# Side-chain swaps in a minibinder against an ASCH domain protein

The binder covers a surface of an ASCH domain protein from Actinomycetes made of the target's N-terminal strand, nearby strands and several loops rich in charged residues. It is a 94-residue helical minibinder that meets this surface mainly through its third and fourth helices. All structures and outcomes here are computed predictions, and none has been measured.

Target sequence: MQTIGFHPDYLEPVRAGTKVTTVRYREDMVVGPAELVFDTQPTIALTGEVTGVRRTRLDELTDADARADGFADRDALIERLRTVHYPDLPDDADVTVVYFRADGPA

Starting binder: SRSLITVRELRRIVRADAEATGREEEVWARFHVIAERAGVDPLDEDAELDFRSLSRFDAERLADMFQRGKRAPDPAVRRLAARALERLRLVMDR

Computed backbone of the complex, before any changes:
């Protein structure tokens, strides 16, 4: 069993089904059952599953990848990654696209 | 604040990592060194460690431990580690 942490801003899109991936840098994920934990006040947890893991490069992400992550296009996703999560993220960074399903409250 | 973790919370993650790896002396010693370098008494459970006070090297060592903690057998440790990792990454590459 693994637990995946999320910024509080992602609770609404994950619940709405508009965010079905998360892009990670220097963080390993495995396919299988997962708890999705949002750093809200108080903390909210959903049960879910990692359904796929795709390793790629930041400069190879597409607009389709961004839309799956809940962003309008590739530039919006990369800007969010760099301003909120990983300020010095290199263009050639190895990233992981984590596909997941959120089921409901844990 | 989102950049803080209490020593109490951190020690819980450290204890789980020491148990999981079987390297108790090494894991606890590493925690004590990191806490002291961040200006925090590692024995004062009410003190708060500010992730912004960490060197890049020390932050990476804590991040590795938090990643392992996300798979700990104890669900409370898994949640603490996942939250700690998210907070650490908000400041890690400044």
């Amino acid at each position: 069993m693994q637990t995946i942490g999320f910024h509080p801003d992602y609770l609404e899109p994950v619940r709405a089904g508009t965010k079905v991936t998360t892009v990670r840098y220097r963080e390993d994920m495995v396919v299988g059952p997962a708890e999705l934990v949002f750093d809200t006040q108080p903390t909210i947890a959903l049960t879910g599953e990692v359904t796929g893991v795709r390793r790629t490069r930041l400069d190879e992400l597409t607009d389709a990848d961004a839309r799956a992550d809940g962003f309008a296009d590739r530039d919006a996703l990369i800007e969010r990654l760099r301003t909120v999560h990983y300020p010095d993220l290199p263009d050639d960074a190895d990233v992981t696209v984590v596909y997941f399903r959120a089921d409901g409250p844990a | 604040s989102r950049s803080l973790i209490t020593v109490r919370e951190l020690r819980r993650i450290v204890r789980a990592d020491a148990e999981a790896t079987g390297r108790e002396e090494e894991v606890w010693a590493r925690f004590h060194v990191i806490a002291e370098r961040a200006g925090v008494d590692p024995l004062d459970e009410d003190a708060e460690l500010d992730f912004r006070s960490l060197s890049r090297f020390d932050a990476e060592r804590l991040a590795d431990m938090f990643q392992r903690g996300k798979r700990a057998p104890d669900p409370a440790v898994r949640r603490l580690a996942a939250r700690a990792l998210e907070r650490l990454r908000l400041v890690m590459d400044r």

1. Serine goes in place of the binder's Glu86, a helix 4 residue that lies against target Gly5 and Phe6 and pairs with Arg24, close to the like-charged Glu27. The modelled interaction gets weaker, and the starting design remains the running best. Serine makes no lasting contact, probably because it is too small to fill the space.

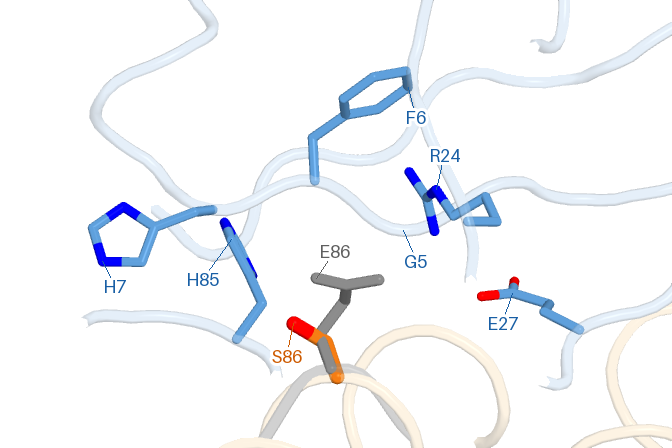
Serine (orange, new) in place of Glu86 (gray, old), with target Gly5, Phe6, Arg24 and Glu27 in blue. Only one of the repeated predictions is pictured each time, with dashes for its possible hydrogen bonds; a bond that most other predictions lack is treated as absent in the text.

2. Valine goes in place of the same Glu86, with its contacts to target Gly5, Phe6 and Arg24. This time the modelled interaction is stronger, and the swap is carried forward. Valine gives up the salt bridge but still rests on Gly5 and Phe6, while binder Arg56 gains a salt bridge to target Asp88. A compact nonpolar group plausibly preserves the packing without putting a negative charge beside target Glu27.

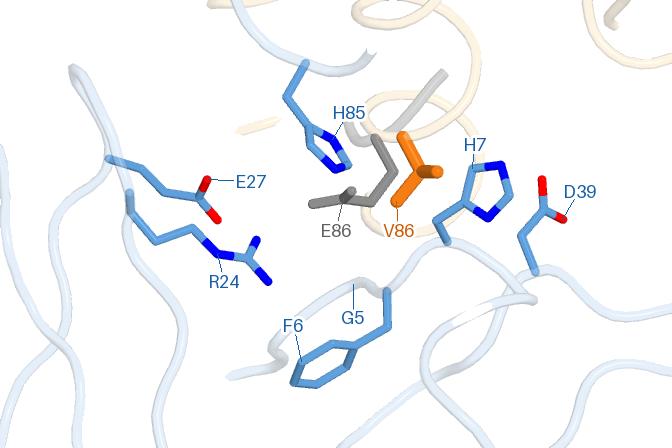
Valine in place of Glu86, with target Gly5, Phe6, Arg24 and Glu27.

3. This step tries alanine in place of Leu90, which leans on target His7 and Val84 from helix 4. The modelled interaction becomes much stronger, so the running best now carries both Val86 and Ala90. The alanine backbone hydrogen-bonds to the backbone of target His85, and binder Arg89 gains a bond to the backbone of target Arg26, although Val86 leaves target Phe6. The smaller side chain may let this end of the helix settle closer.

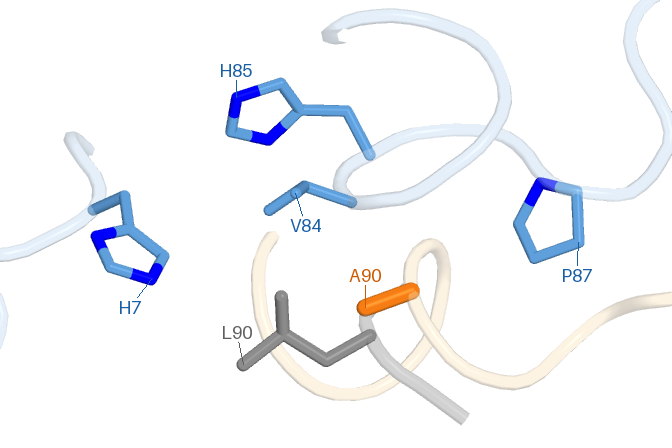
Alanine in place of Leu90, with target His7, Val84, His85 and Pro87.

4. Lysine goes in place of Gln67, a helix 3 residue hydrogen-bonded to the backbone of target Arg26. The result is a weaker modelled interaction, and glutamine stays. Lysine makes the same bond, while binder Arg89 moves its backbone partner from target Arg26 to Tyr25. These contacts do not clearly explain the loss.

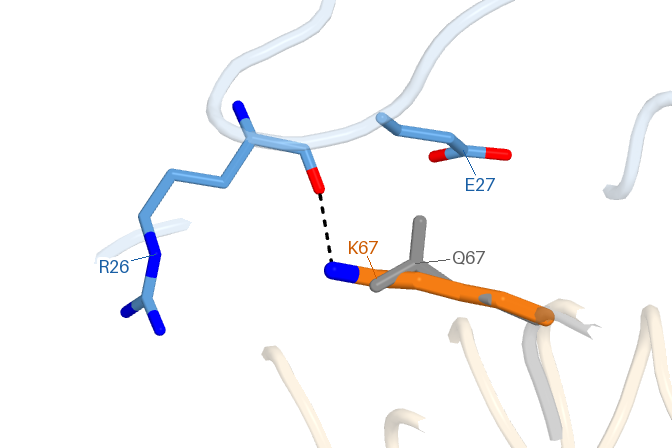
Lysine in place of Gln67, with target Arg26 and Glu27.

5. On helix 4, threonine is tried in place of Arg87, which forms a salt bridge with target Asp39. The modelled interaction gets much weaker, and the swap is dropped. The variant cannot be placed reliably on the target, so its contacts are unknown. Losing the charge pair is a possible cause.

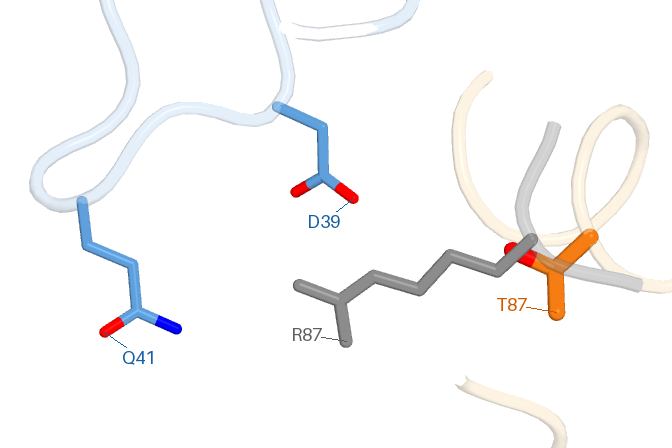
Threonine in place of Arg87, with target Asp39 and Gln41.

6. Next comes histidine in place of Arg87, again replacing that partner of target Asp39. The modelled interaction weakens, and arginine is retained. Histidine makes a hydrogen bond to Asp39 instead of a salt bridge. Together with threonine, this suggests that a mostly neutral polar group only partly substitutes for a long, positive side chain.

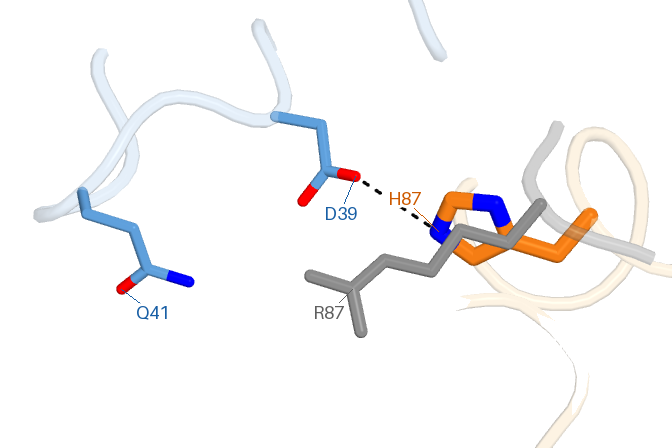
Histidine in place of Arg87, with target Asp39 and Gln41.

7. Glutamine goes in place of Arg79, which reaches from helix 4 across target Glu35 and Val37 and pairs with the Glu35 charge. A much weaker modelled interaction leaves the running best unchanged. Glutamine finds no stable partner, the binder shifts on the target, and binder Arg56 loses its salt bridge to target Asp88. Arg79 therefore seems to help anchor the whole arrangement.

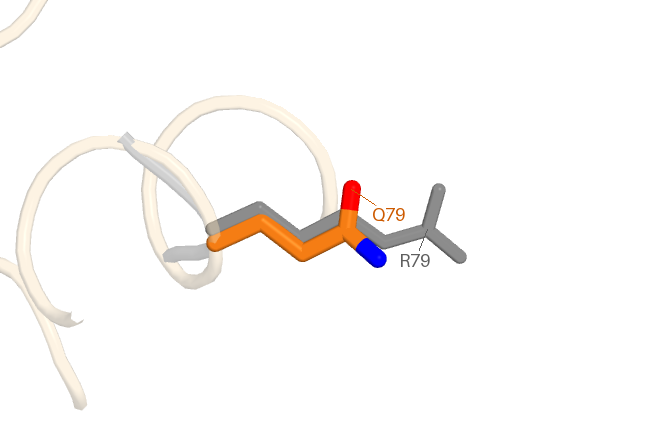
Glutamine in place of Arg79, with the old binder laid onto the new pose and no target residue near enough to draw.

8. The swap here is glutamine in place of Lys70, a helix 3 residue that touches target Thr3, shares a hydrogen bond with it and forms a salt bridge with Glu27. The modelled interaction weakens sharply, so lysine stays. Glutamine has a backbone-to-backbone bond with Thr3 but no salt bridge, and the bond from binder Ala90 to target His85 disappears. The missing positive charge is the likely cause.

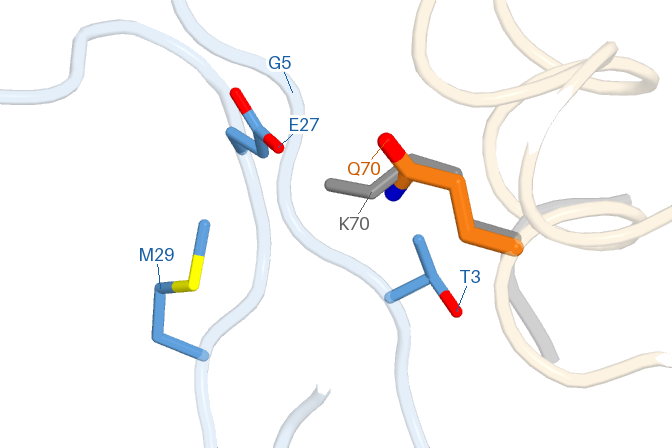
Glutamine in place of Lys70, with target Thr3, Gly5, Glu27 and Met29.

9. Glutamate in place of Lys70 reverses the charge that meets target Thr3 and Glu27. The modelled interaction is again much weaker, and the swap is set aside. A backbone bond to Thr3 is present, but the new acid sits near Glu27, and binder Ala90 again loses target His85. Since neutral glutamine also fares badly, the lost attraction probably matters even apart from any repulsion.

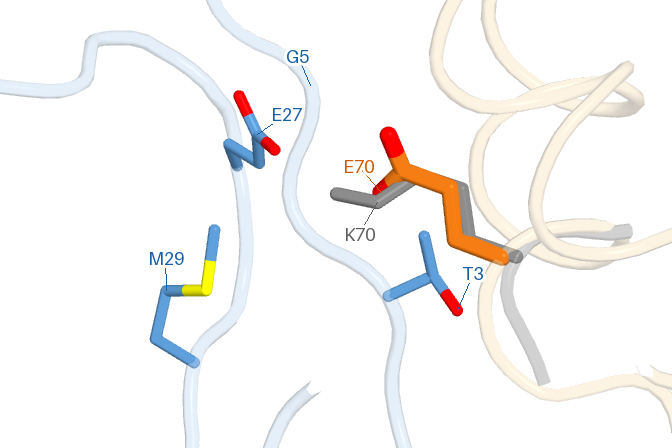
Glutamate in place of Lys70, with target Thr3, Gly5, Glu27 and Met29.

10. Lysine is tried in place of Arg79, the residue lying over target Glu35 and Val37. The modelled interaction gets weaker, and Arg79 is kept. Lysine still touches Val37 but no longer engages Glu35, and binder Arg83 loses its contact with target Val37 and its hydrogen bond to Thr43. Charge alone appears insufficient, perhaps because both lysine and glutamine lack arginine's reach and broad guanidinium tip.

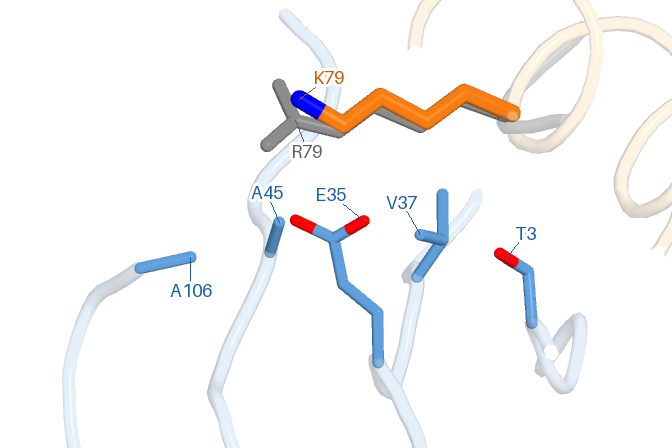
Lysine in place of Arg79, with target Thr3, Glu35, Val37 and Ala45.

11. Phenylalanine goes in place of Arg78, which rests against target Met1 from helix 4. The modelled interaction comes out far weaker, and the running best stands. No dependable placement emerges for this variant, so contacts cannot explain the result. A rigid ring may suit this spot less well than a flexible, charged chain.

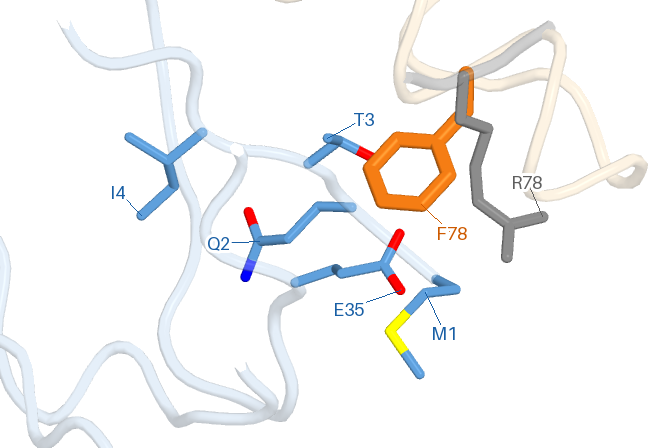
Phenylalanine in place of Arg78, with the variant laid onto the earlier design's pose beside target Met1, Gln2, Thr3, Ile4 and Glu35.

12. This step puts glutamine in place of Arg89 on helix 4, which contacts target Tyr86 and bonds to the backbone of Arg26, near that residue's positive charge. The modelled interaction is essentially unchanged, and the running best keeps arginine. Glutamine holds on to Tyr86 and bonds to the backbones of target Tyr25 and Arg26, but binder Arg56 and Glu60 lose their salt bridges. Local gains may be cancelling losses elsewhere.

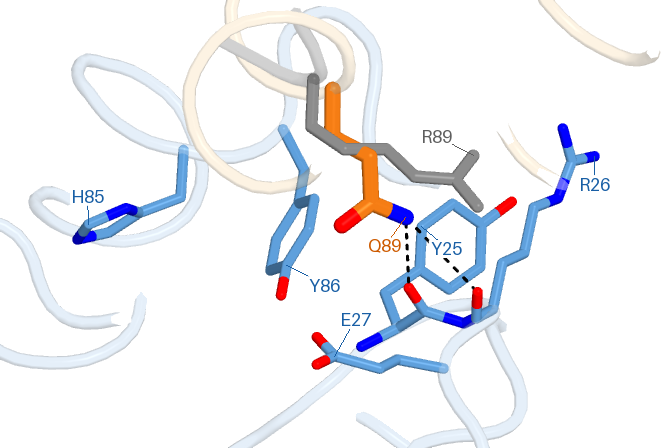
Glutamine in place of Arg89, with target Tyr25, Arg26 and Tyr86.

13. Glutamate goes in place of Leu85, a helix 4 residue lying against target Glu27. This makes the modelled interaction much weaker, and leucine stays. The new carboxylate sits close to that of Glu27, and the salt bridges from binder Arg56 to target Asp88 and from binder Glu60 to target Arg26 are lost. Repulsion is the likely reason, and a new pairing of binder Asp93 with Arg26 does not appear to compensate.

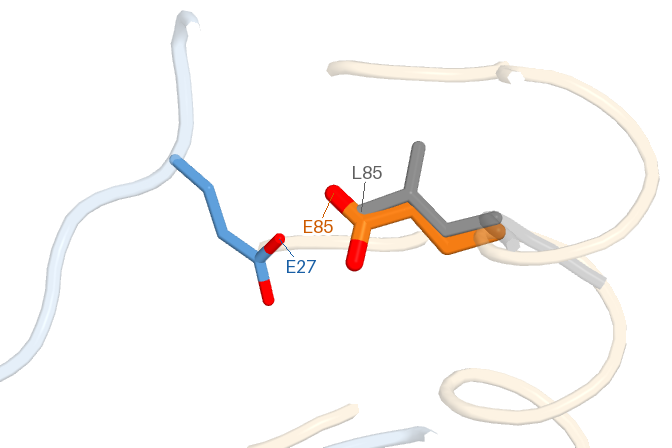
Glutamate in place of Leu85, with target Glu27.

14. Histidine is tried in place of Val86, which in the running best sits over target Gly5. The modelled interaction weakens, so valine is retained. Histidine contacts target His7 instead, and binder Arg83 loses its hold on target Val37 and its salt bridge with Asp39. The ring may be too large for the space over the glycine.

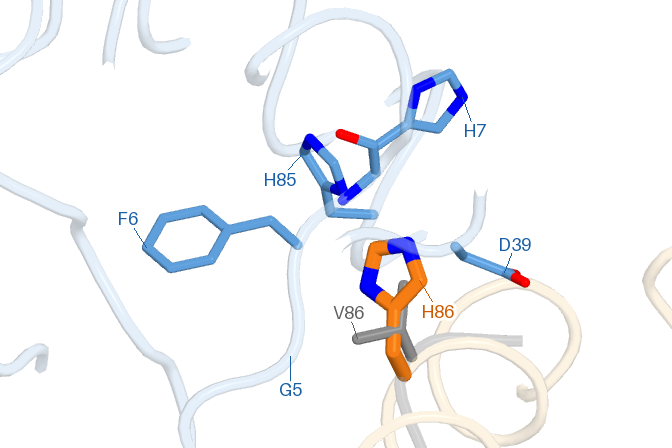
Histidine in place of Val86, with target Gly5, His7 and Asp39.

15. In the binder's N-terminal loop, asparagine goes in place of Arg2, which touches target Pro8 and pairs with Asp39. The modelled interaction is far weaker, and the swap is not kept. Asparagine has no persistent target contact, and binder Ala90 loses its bond to target His85. A short, neutral side chain probably cannot serve either of arginine's partners.

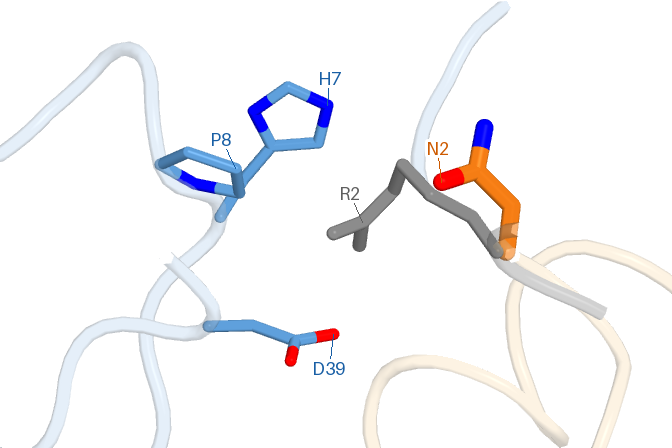
Asparagine in place of Arg2, with target His7, Pro8 and Asp39.

16. Phenylalanine goes in place of Val86, the residue covering target Gly5. The modelled interaction gets much weaker, and valine stays. The ring touches target Phe6, His7 and Asp39, while binder Arg83 loses the same contacts as it does with histidine. Bulk here seems to crowd a useful neighbor, at a cost the added packing does not repay.

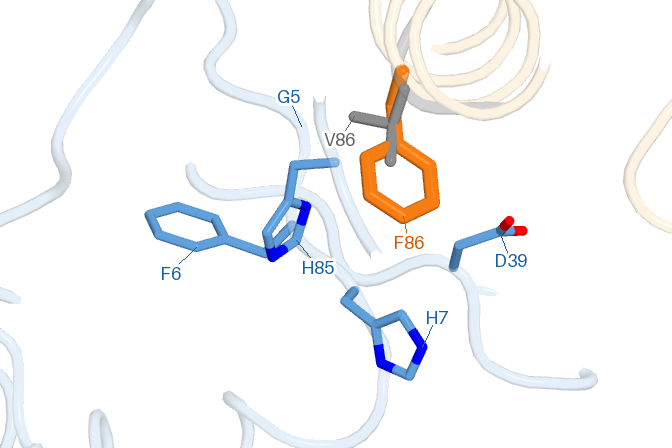
Phenylalanine in place of Val86, with target Gly5, Phe6, His7 and Asp39.

17. Isoleucine is tried in place of Met92, which only grazes target Pro87 and Asp88 from the loop after helix 4. A weaker modelled interaction follows, and methionine is kept. Isoleucine just brushes Pro87, and binder Arg56 loses its salt bridge to Asp88. That loss may contribute, but such faint contacts explain little.

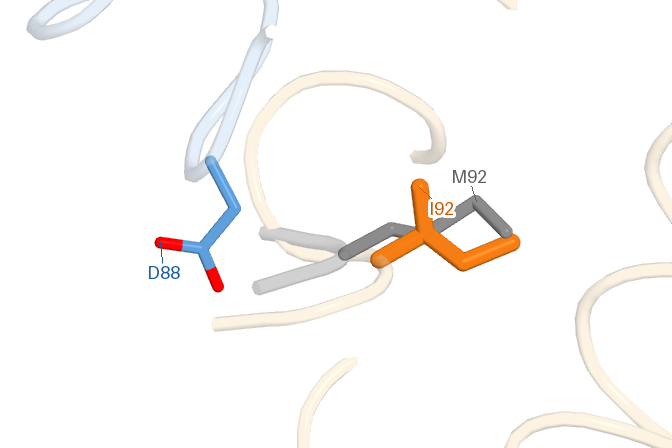
Isoleucine in place of Met92, with target Asp88.

The best design overall is the one from step 3, with valine in place of Glu86 and alanine in place of Leu90. Its modelled interaction is much stronger than that of the starting binder, and its interface is predicted with confidence.

Final binder: SRSLITVRELRRIVRADAEATGREEEVWARFHVIAERAGVDPLDEDAELDFRSLSRFDAERLADMFQRGKRAPDPAVRRLAARALVRLRAVMDR

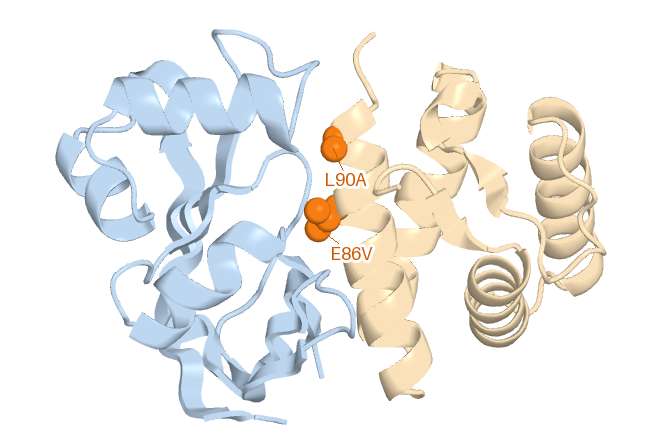
The whole final complex, with the target pale blue, the binder pale orange and the changed side chains, Val86 and Ala90, as orange spheres.

The predictions favor a binder that meets this target's acidic residues with long, positive side chains: Lys70 for target Glu27, Arg79 for target Glu35, and Arg2 and Arg87 for target Asp39. Binder Arg83 also pairs with Asp39, though no swap tests it. Elsewhere they favor Arg78 against target Met1, uncharged Leu85 against Glu27, Gln67 at the backbone of target Arg26 and Met92 at the edge. Binder position 89 accepts arginine or glutamine about equally.

Among these charges, the predictions favor compact nonpolar residues on helix 4, with valine at position 86 over target Gly5 and alanine at position 90, where the two backbones meet. They argue against rings or serine at binder position 86, against acids facing target Glu27, and against shortening or neutralizing the side chains that pair with Glu27, Glu35 and Asp39, even by a swap as conservative as lysine in place of Arg79.